# Editing a nanobody against RsfS

The target is the bacterial ribosomal silencing factor RsfS, from the Terrabacteria group. Its site is a patch of strands flanked by loops and helical residues, mixing hydrophobic side chains with acidic ones.

Target sequence: MTSREKALAIARAAEAKKAADVVILDMEGLTLIADYFVICHGQNPIHVRAIADGVEEDLAEQGQMPSHREGYDAARWVLLDFDDVVLHVFLAAEREYYALERLWGDARRLELESLPGS

Starting nanobody (VHH), 125 residues: EVQLVESGGGLVQPGGSLTLSCAASGFSLIHAGMAWYRQAPGKKRELVAGITAFGITNYMDSVKGRFTISRDNAKNSVYLQMNSLRAEDTAVYYCATDKLTYLHLVDNEDDYDLWGQGTLVTVSS

In silico complex, binder last:
């Protein structure tokens, strides 16, 4: 699975759990952390945890496990590190406050409509 | 060996500026959140500024607008730019990390297992 395919799979899994405003940032050349960030938000902490759980379960069925998980209990900003792709699941307020997308505003966006079967 | 080394402290006049540096050796900062703490004589150690692995920053209220934390992962270093210094900023400044936490912006010094030796900043007329 390429980094791009993994980012799309993570984004699809988040959408399946009704994550809002799913965005994929192409981080190649901008940071050493990962090739892609996937950023989305949930409506409340229960929903944020459900999105994170759903992504983790879907990727596990494809043999992909996160190497690091952070922020799950508070569910204000949950991070799942899939090595070359990092998923960020925020509460809506925290997404606006931290403004990670603005911080990385130079990153190109990968369009979800390029997914297979669209 | 795994360590953090601070530098850049010194004597400065009120209103002056200093840049503190924190260099990591024996491990990479790429996935680590970093914090600057300070301790004035007879006071508790307090969080000054933090930066996540992703570049999100947080500051104590009294330094907002005056201090800037930044990172340079290519140099394996974190910096604290201190402007408009005041006598109350006099302290020993420490950098800290636990090496495993990406989003470390909390003010709980017990969460950090790696600390530098400190660098003294004195603000005096």
């Amino acid at each position: 699975m390429t980094s791009r395919e993994k980012a799309l799979a993570i984004a699809r899994a988040a959408e399946a759990k009704k994550a809002a405003d799913v965005v994929i940032l192409d981080m190649e050349g901008l940071t050493l952390i990962a090739d892609y960030f996937v950023i989305c938000h949930g409506q409340n902490p229960i929903h944020v945890r459900a999105i994170a759980d759903g992504v983790e379960e879907d990727l596990a069925e494809q043999g992909q496990m996160p190497s690091h998980r952070e922020g799950y209990d508070a569910a204000r900003w949950v991070l799942l590190d899939f090595d070359d792709v990092v998923l960020h699941v925020f509460l809506a307020a925290e997404r606006e406050y931290y403004a990670l997308e603005r911080l990385w505003g130079d990153a190109r966006r990968l369009e979800l409509e390029s997914l297979p079967g669209s | 060996e795994v360590q953090l080394v601070e530098s850049g402290g010194g004597l400065v006049q009120p209103g002056g500026s200093l840049t503190l540096s924190c260099a990591a050796s024996g491990f990479s900062l790429i996935h680590a959140g970093m914090a600057w703490y300070r301790q004035a004589p007879g006071k508790k150690r307090e969080l000054v500024a933090g930066i996540t692995a992703f570049g999100i920053t947080n500051y104590m209220d009294s330094v907002k607008g005056r201090f800037t934390i930044s990172r340079d992962n290519a140099k394996n270093s974190v910096y604290l730019q201190m402007n408009s210094l005041r006598a109350e900023d006099t302290a020993v400044y420490y950098c800290a990390t636990d090496k495993l936490t990406y989003l470390h912006l909390v003010d709980n010094e017990d969460d950090y297992d790696l600390w530098g030796q400190g660098t003294l900043v004195t603000v005096s007329s």

Structures and outcomes alike come from computing and comparing interfaces, not from measurement. Numbering is sequential along each chain and follows no antibody scheme. Each step starts from the best design so far.

## Step 1: L100G

Binder L100, in CDR3, only grazes target H68 and E70. Does L100G improve the fit?

Yes, predicted binding improves, and the edit is kept. Glycine makes the same marginal contacts, so these do not explain the gain. It may let the loop bend more comfortably.

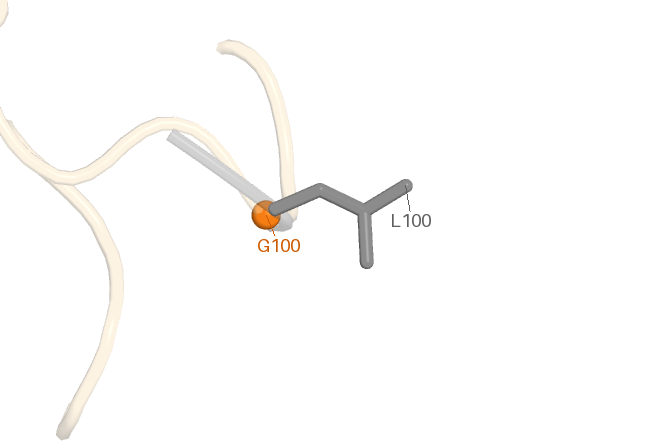
Binder L100G, old side chain gray and new orange, with no target residue (blue in other close-ups) near enough to draw. Only one of the repeated predictions is pictured each time, with dashes for its possible hydrogen bonds; the text counts only contacts that most of the models share.

## Step 2: G55M

Binder G55, in CDR2, brushes target L103. Is the G55M variant at least as good as the best design so far?

Yes, it roughly matches it in predicted binding, but without a gain G55 stays. Methionine rests against target W104, so an added contact need not bring an advantage.

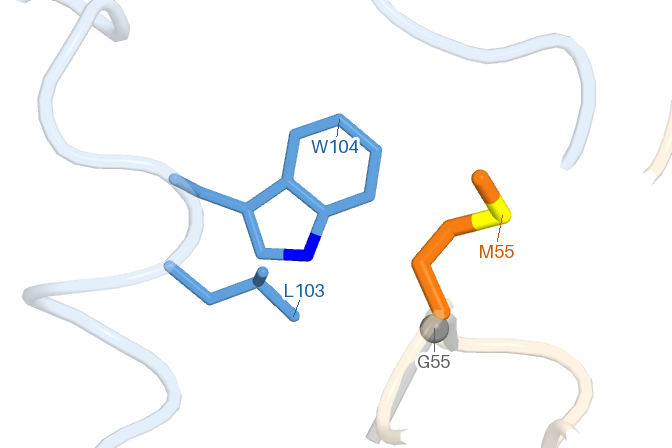
Binder G55M with target L103 and W104.

## Step 3: Y102G

Binder Y102, in CDR3, lies against target H68 and L79. It hydrogen-bonds to target D81 and makes a backbone hydrogen bond with target E70. Does binding rise after Y102G?

No, predicted binding falls steeply, and Y102 stays. The variant cannot be placed reliably on the target, probably because glycine gives up both the ring and its hydroxyl.

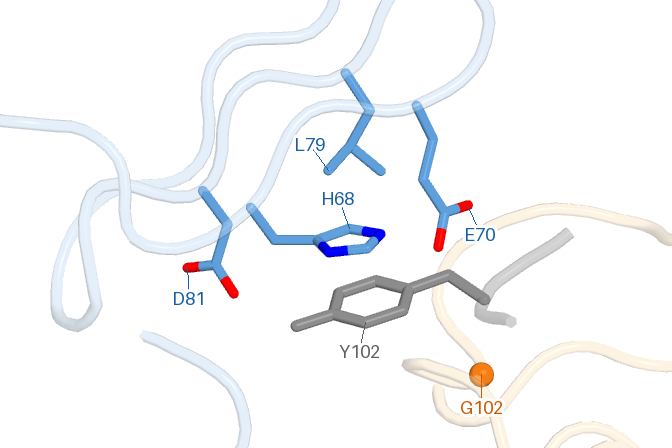
Binder Y102G with target H68, E70, L79 and D81.

## Step 4: Y102F

Y102F keeps the ring that meets target H68 and L79 and removes the hydroxyl facing target D81. Is it likely to reinforce the interaction?

No, the interaction is predicted to be badly undermined, and the edit is dropped. No dependable binding geometry emerges, suggesting that the ring alone is insufficient.

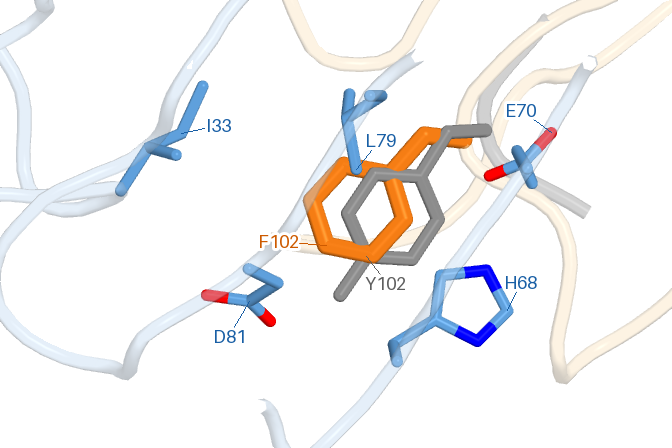
Binder Y102F with target I33, H68, E70, L79 and D81.

## Step 5: F54L

Binder F54, in CDR2, nestles among target I33, F37, W77, L79, V86 and H88, with a backbone hydrogen bond to target W104. Could F54L give a tighter hold?

No, the modelled hold is far looser, so F54 remains. The variant's placement is uncertain. Leucine is hydrophobic too, but probably cannot fill this pocket as a broad aromatic ring does.

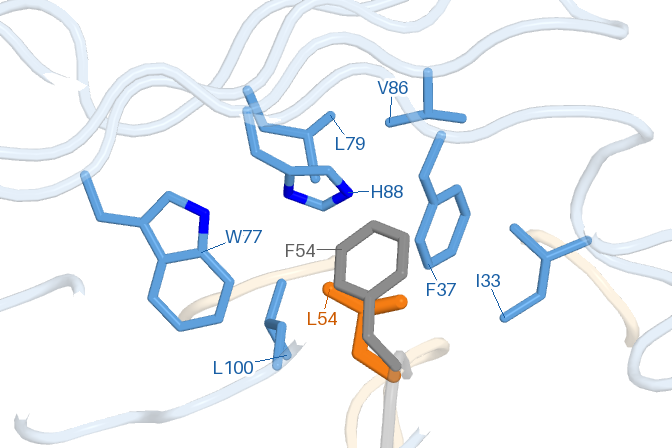
Binder F54L with target I33, F37, W77, L79, V86, H88 and L100.

## Step 6: F54M/I56T/L103M

Near the pocket-filling F54, binder I56 in CDR2 contacts target W77, Y98, L100 and L103. The binder's own L103, in CDR3, meets target E70, W77 and L79, with a backbone hydrogen bond to E70. Is F54M/I56T/L103M an improvement or a regression?

A regression in predicted binding, and none of the edits is kept. The complex cannot be modelled confidently. Hydrophobic packing plausibly suffers, but no single edit can be blamed.

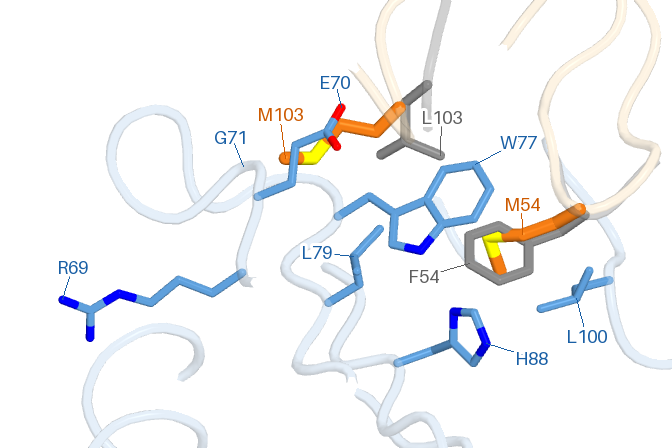
Binder F54M and L103M, laid onto the earlier design's pose, with target residues including E70, W77, L79 and H88.

## Step 7: Y102K

Y102K puts a flexible, positive side chain where tyrosine touches target H68 and L79 and bonds to the acidic D81. Does it improve complementarity?

No, predicted binding worsens greatly, and tyrosine stays. No trustworthy arrangement is found. An opposite charge near target D81 apparently cannot replace a rigid ring that packs while positioning a hydroxyl.

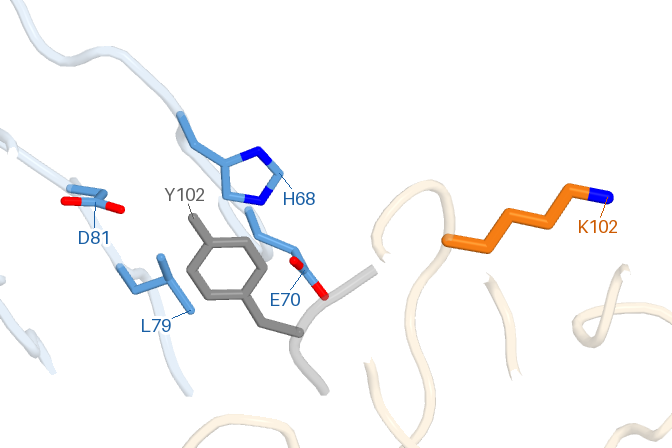
Binder Y102K, laid onto the earlier design's pose, with target H68, E70, L79 and D81.

## Step 8: I56L

Binder I56 sits against target W77, Y98, L100 and L103, and I56L moves its branch point outward. Does this variant at least equal the best design so far?

No, its predicted binding falls short, so I56 is retained. Leucine reaches the same residues, but binder F54 loses contact with target W77, and binder L105 with target Y98. The altered shape seems to disturb neighbouring packing.

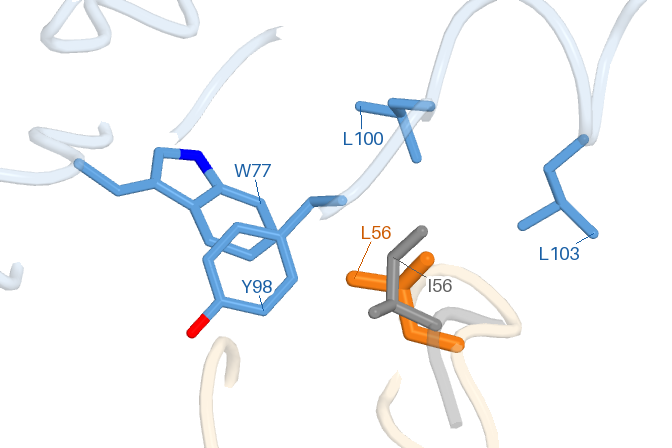
Binder I56L with target W77, Y98, L100 and L103.

## Step 9: T101K

Binder T101, in CDR3, makes only glancing contact with target E70. Does binding rise after T101K?

No, computed binding drops sharply, and the edit is discarded. With no reliable placement, contacts cannot explain why. Lysine may be too long for this spot, despite the nearby acid.

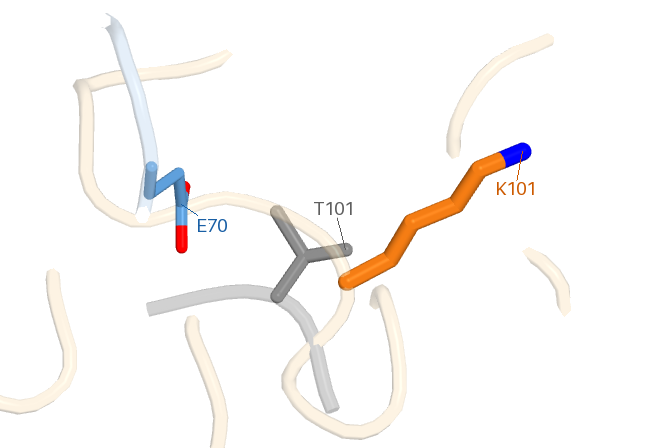
Binder T101K, laid onto the earlier design's pose, with target E70.

## Step 10: T101S

T101S removes a methyl group from the same threonine skimming target E70, and keeps its hydroxyl. Is it likely to reinforce the interaction?

Yes, the predicted interaction is stronger, and T101S joins L100G. Serine hydrogen-bonds to target E70, although binder L105 loses its contact with target Y98. Without the methyl, the hydroxyl may turn toward the acid more easily.

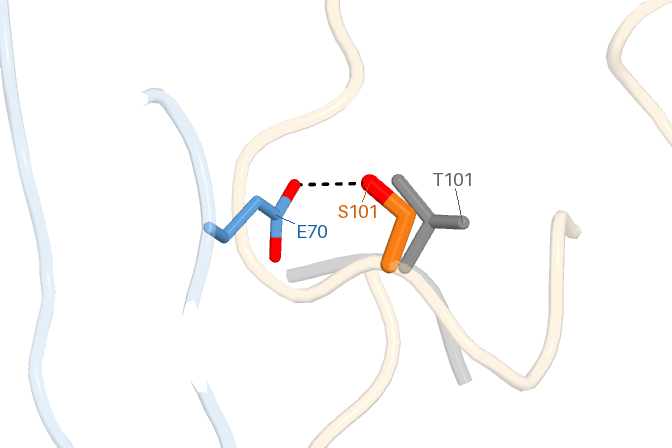
Binder T101S with target E70.

## Step 11: Y102F

Beside the new serine, binder Y102 presses against target H68, L79 and D81, still bonding to E70 and D81. Could Y102F tighten the hold here?

No, the expected hold is much looser, and Y102 stays. Phenylalanine preserves the packing and the backbone bond with target E70, but loses the hydrogen bond to target D81. That points to the hydroxyl as the important difference.

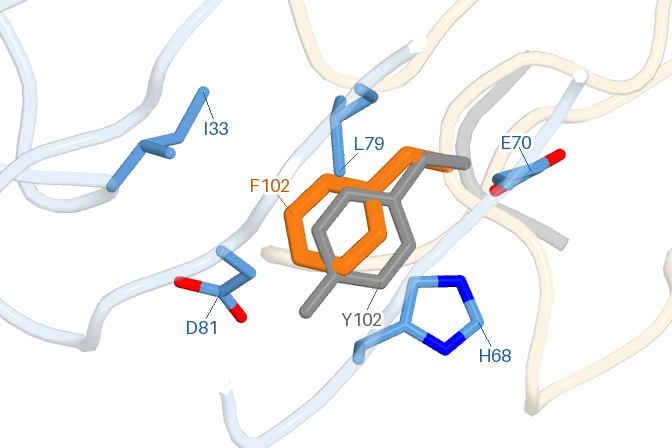
Binder Y102F with target I33, H68, E70, L79 and D81.

## Step 12: H31N/F54T/L103T

Binder H31, in CDR1, leans on target I33. Binder F54 occupies its hydrophobic pocket, and binder L103 covers target E70, W77 and L79. Is H31N/F54T/L103T an improvement or a regression?

A large regression in predicted binding, so all three are set aside. The binder finds no convincing position. Small, polar threonines probably leave the hydrophobic surface poorly covered, though the edits' effects cannot be separated.

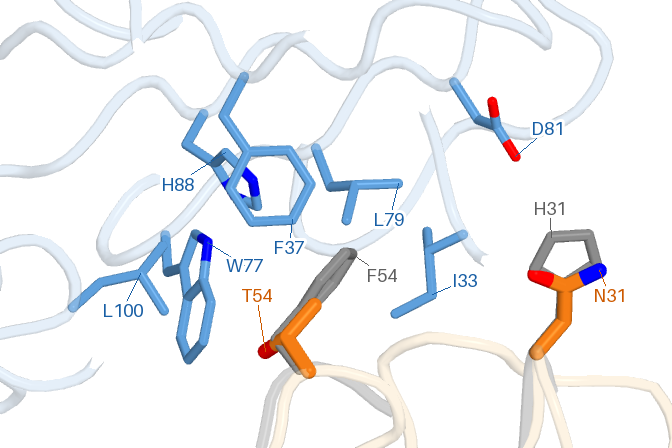
Binder F54T and H31N, laid onto the earlier design's pose, with target residues including I33, F37, W77, L79 and D81.

## Step 13: H31R/T52N/H104N

Binder H31 contacts target I33, binder T52 in CDR2 has no consistent target partner, and binder H104 in CDR3 grazes target E70. Does H31R/T52N/H104N improve complementarity?

Yes, predicted binding improves, and all three are carried forward. R31 forms a salt bridge with target D81 and hydrogen-bonds to the backbone of target I33 and D83. N52 only brushes target W77, as N104 does target E70. Arginine's reach and charge offer a plausible explanation, but no variant isolates its contribution.

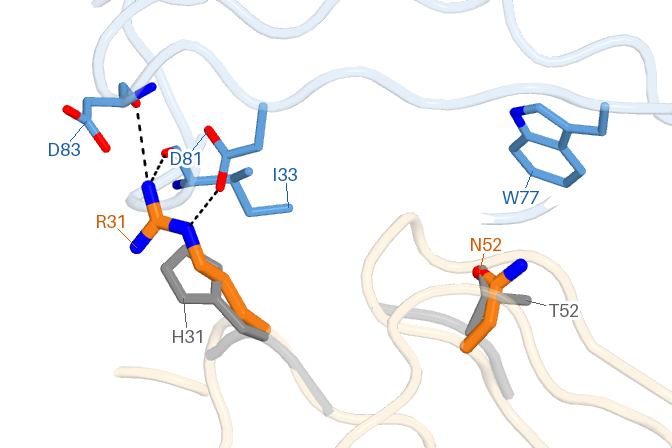
Binder H31R and T52N with target I33, W77, D81 and D83.

## Step 14: A53V

Binder A53, in CDR2, just reaches target I33. Does the A53V variant clear the bar set by the best design so far?

Yes, it surpasses it in predicted binding and is kept. Valine settles against target I33, where its extra methyl groups probably fill a small hydrophobic gap.

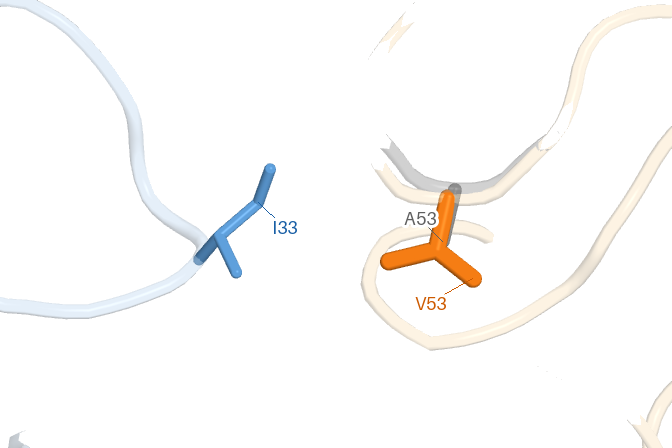
Binder A53V with target I33.

## Step 15: Y102F

Binder Y102 still contacts target H68, E70, L79 and D81, and binder R31 now also engages D81. Does binding rise after Y102F in this setting?

No, predicted binding falls, and tyrosine remains. Phenylalanine keeps the other contacts but loses both the packing and the hydrogen bond with target D81. The penalty is milder than before, perhaps because the added contacts steady the interface.

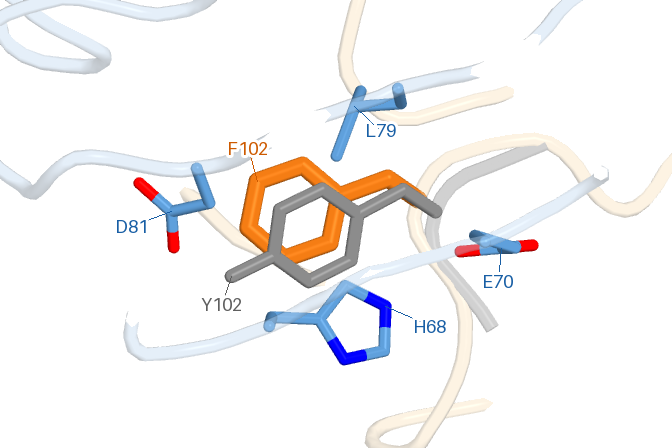
Binder Y102F with target H68, E70, L79 and D81.

## The resulting design

The best design overall comes from step 14 and carries H31R/T52N/A53V/L100G/T101S/H104N. Its interface is modelled with confidence, and its predicted binding is far better than the starting nanobody's.

Final sequence: EVQLVESGGGLVQPGGSLTLSCAASGFSLIRAGMAWYRQAPGKKRELVAGINVFGITNYMDSVKGRFTISRDNAKNSVYLQMNSLRAEDTAVYYCATDKGSYLNLVDNEDDYDLWGQGTLVTVSS

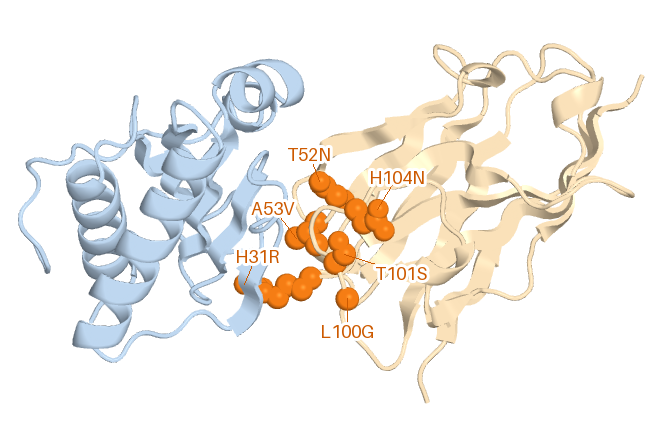
The final complex, with the target pale blue, the binder pale orange and side chains that differ from the start as orange spheres.

## What RsfS wants from a binder

The predictions favor two aromatic anchors. Binder F54 fills the pocket lined by target I33, F37, W77, L79, V86 and H88. Binder Y102 supplies both a ring against target H68 and L79 and a hydroxyl for target D81.

Around these, they favor well-fitted hydrophobic side chains: valine at binder 53 and isoleucine at 56. Binder I30 and L103 also pack against the target, though I30 is never varied and L103 never alone. Among the polar partners, they favor serine at binder 101 for target E70, next to glycine at binder 100. Arginine at binder 31, tested only alongside N52 and N104, pairs with target D81.

The predictions argue against shrinking either anchor, removing the tyrosine hydroxyl, or swapping binder I56 for leucine. They also disfavor lysine at binder 101 or 102, where a nearby acid appears insufficient to make a positive charge fit.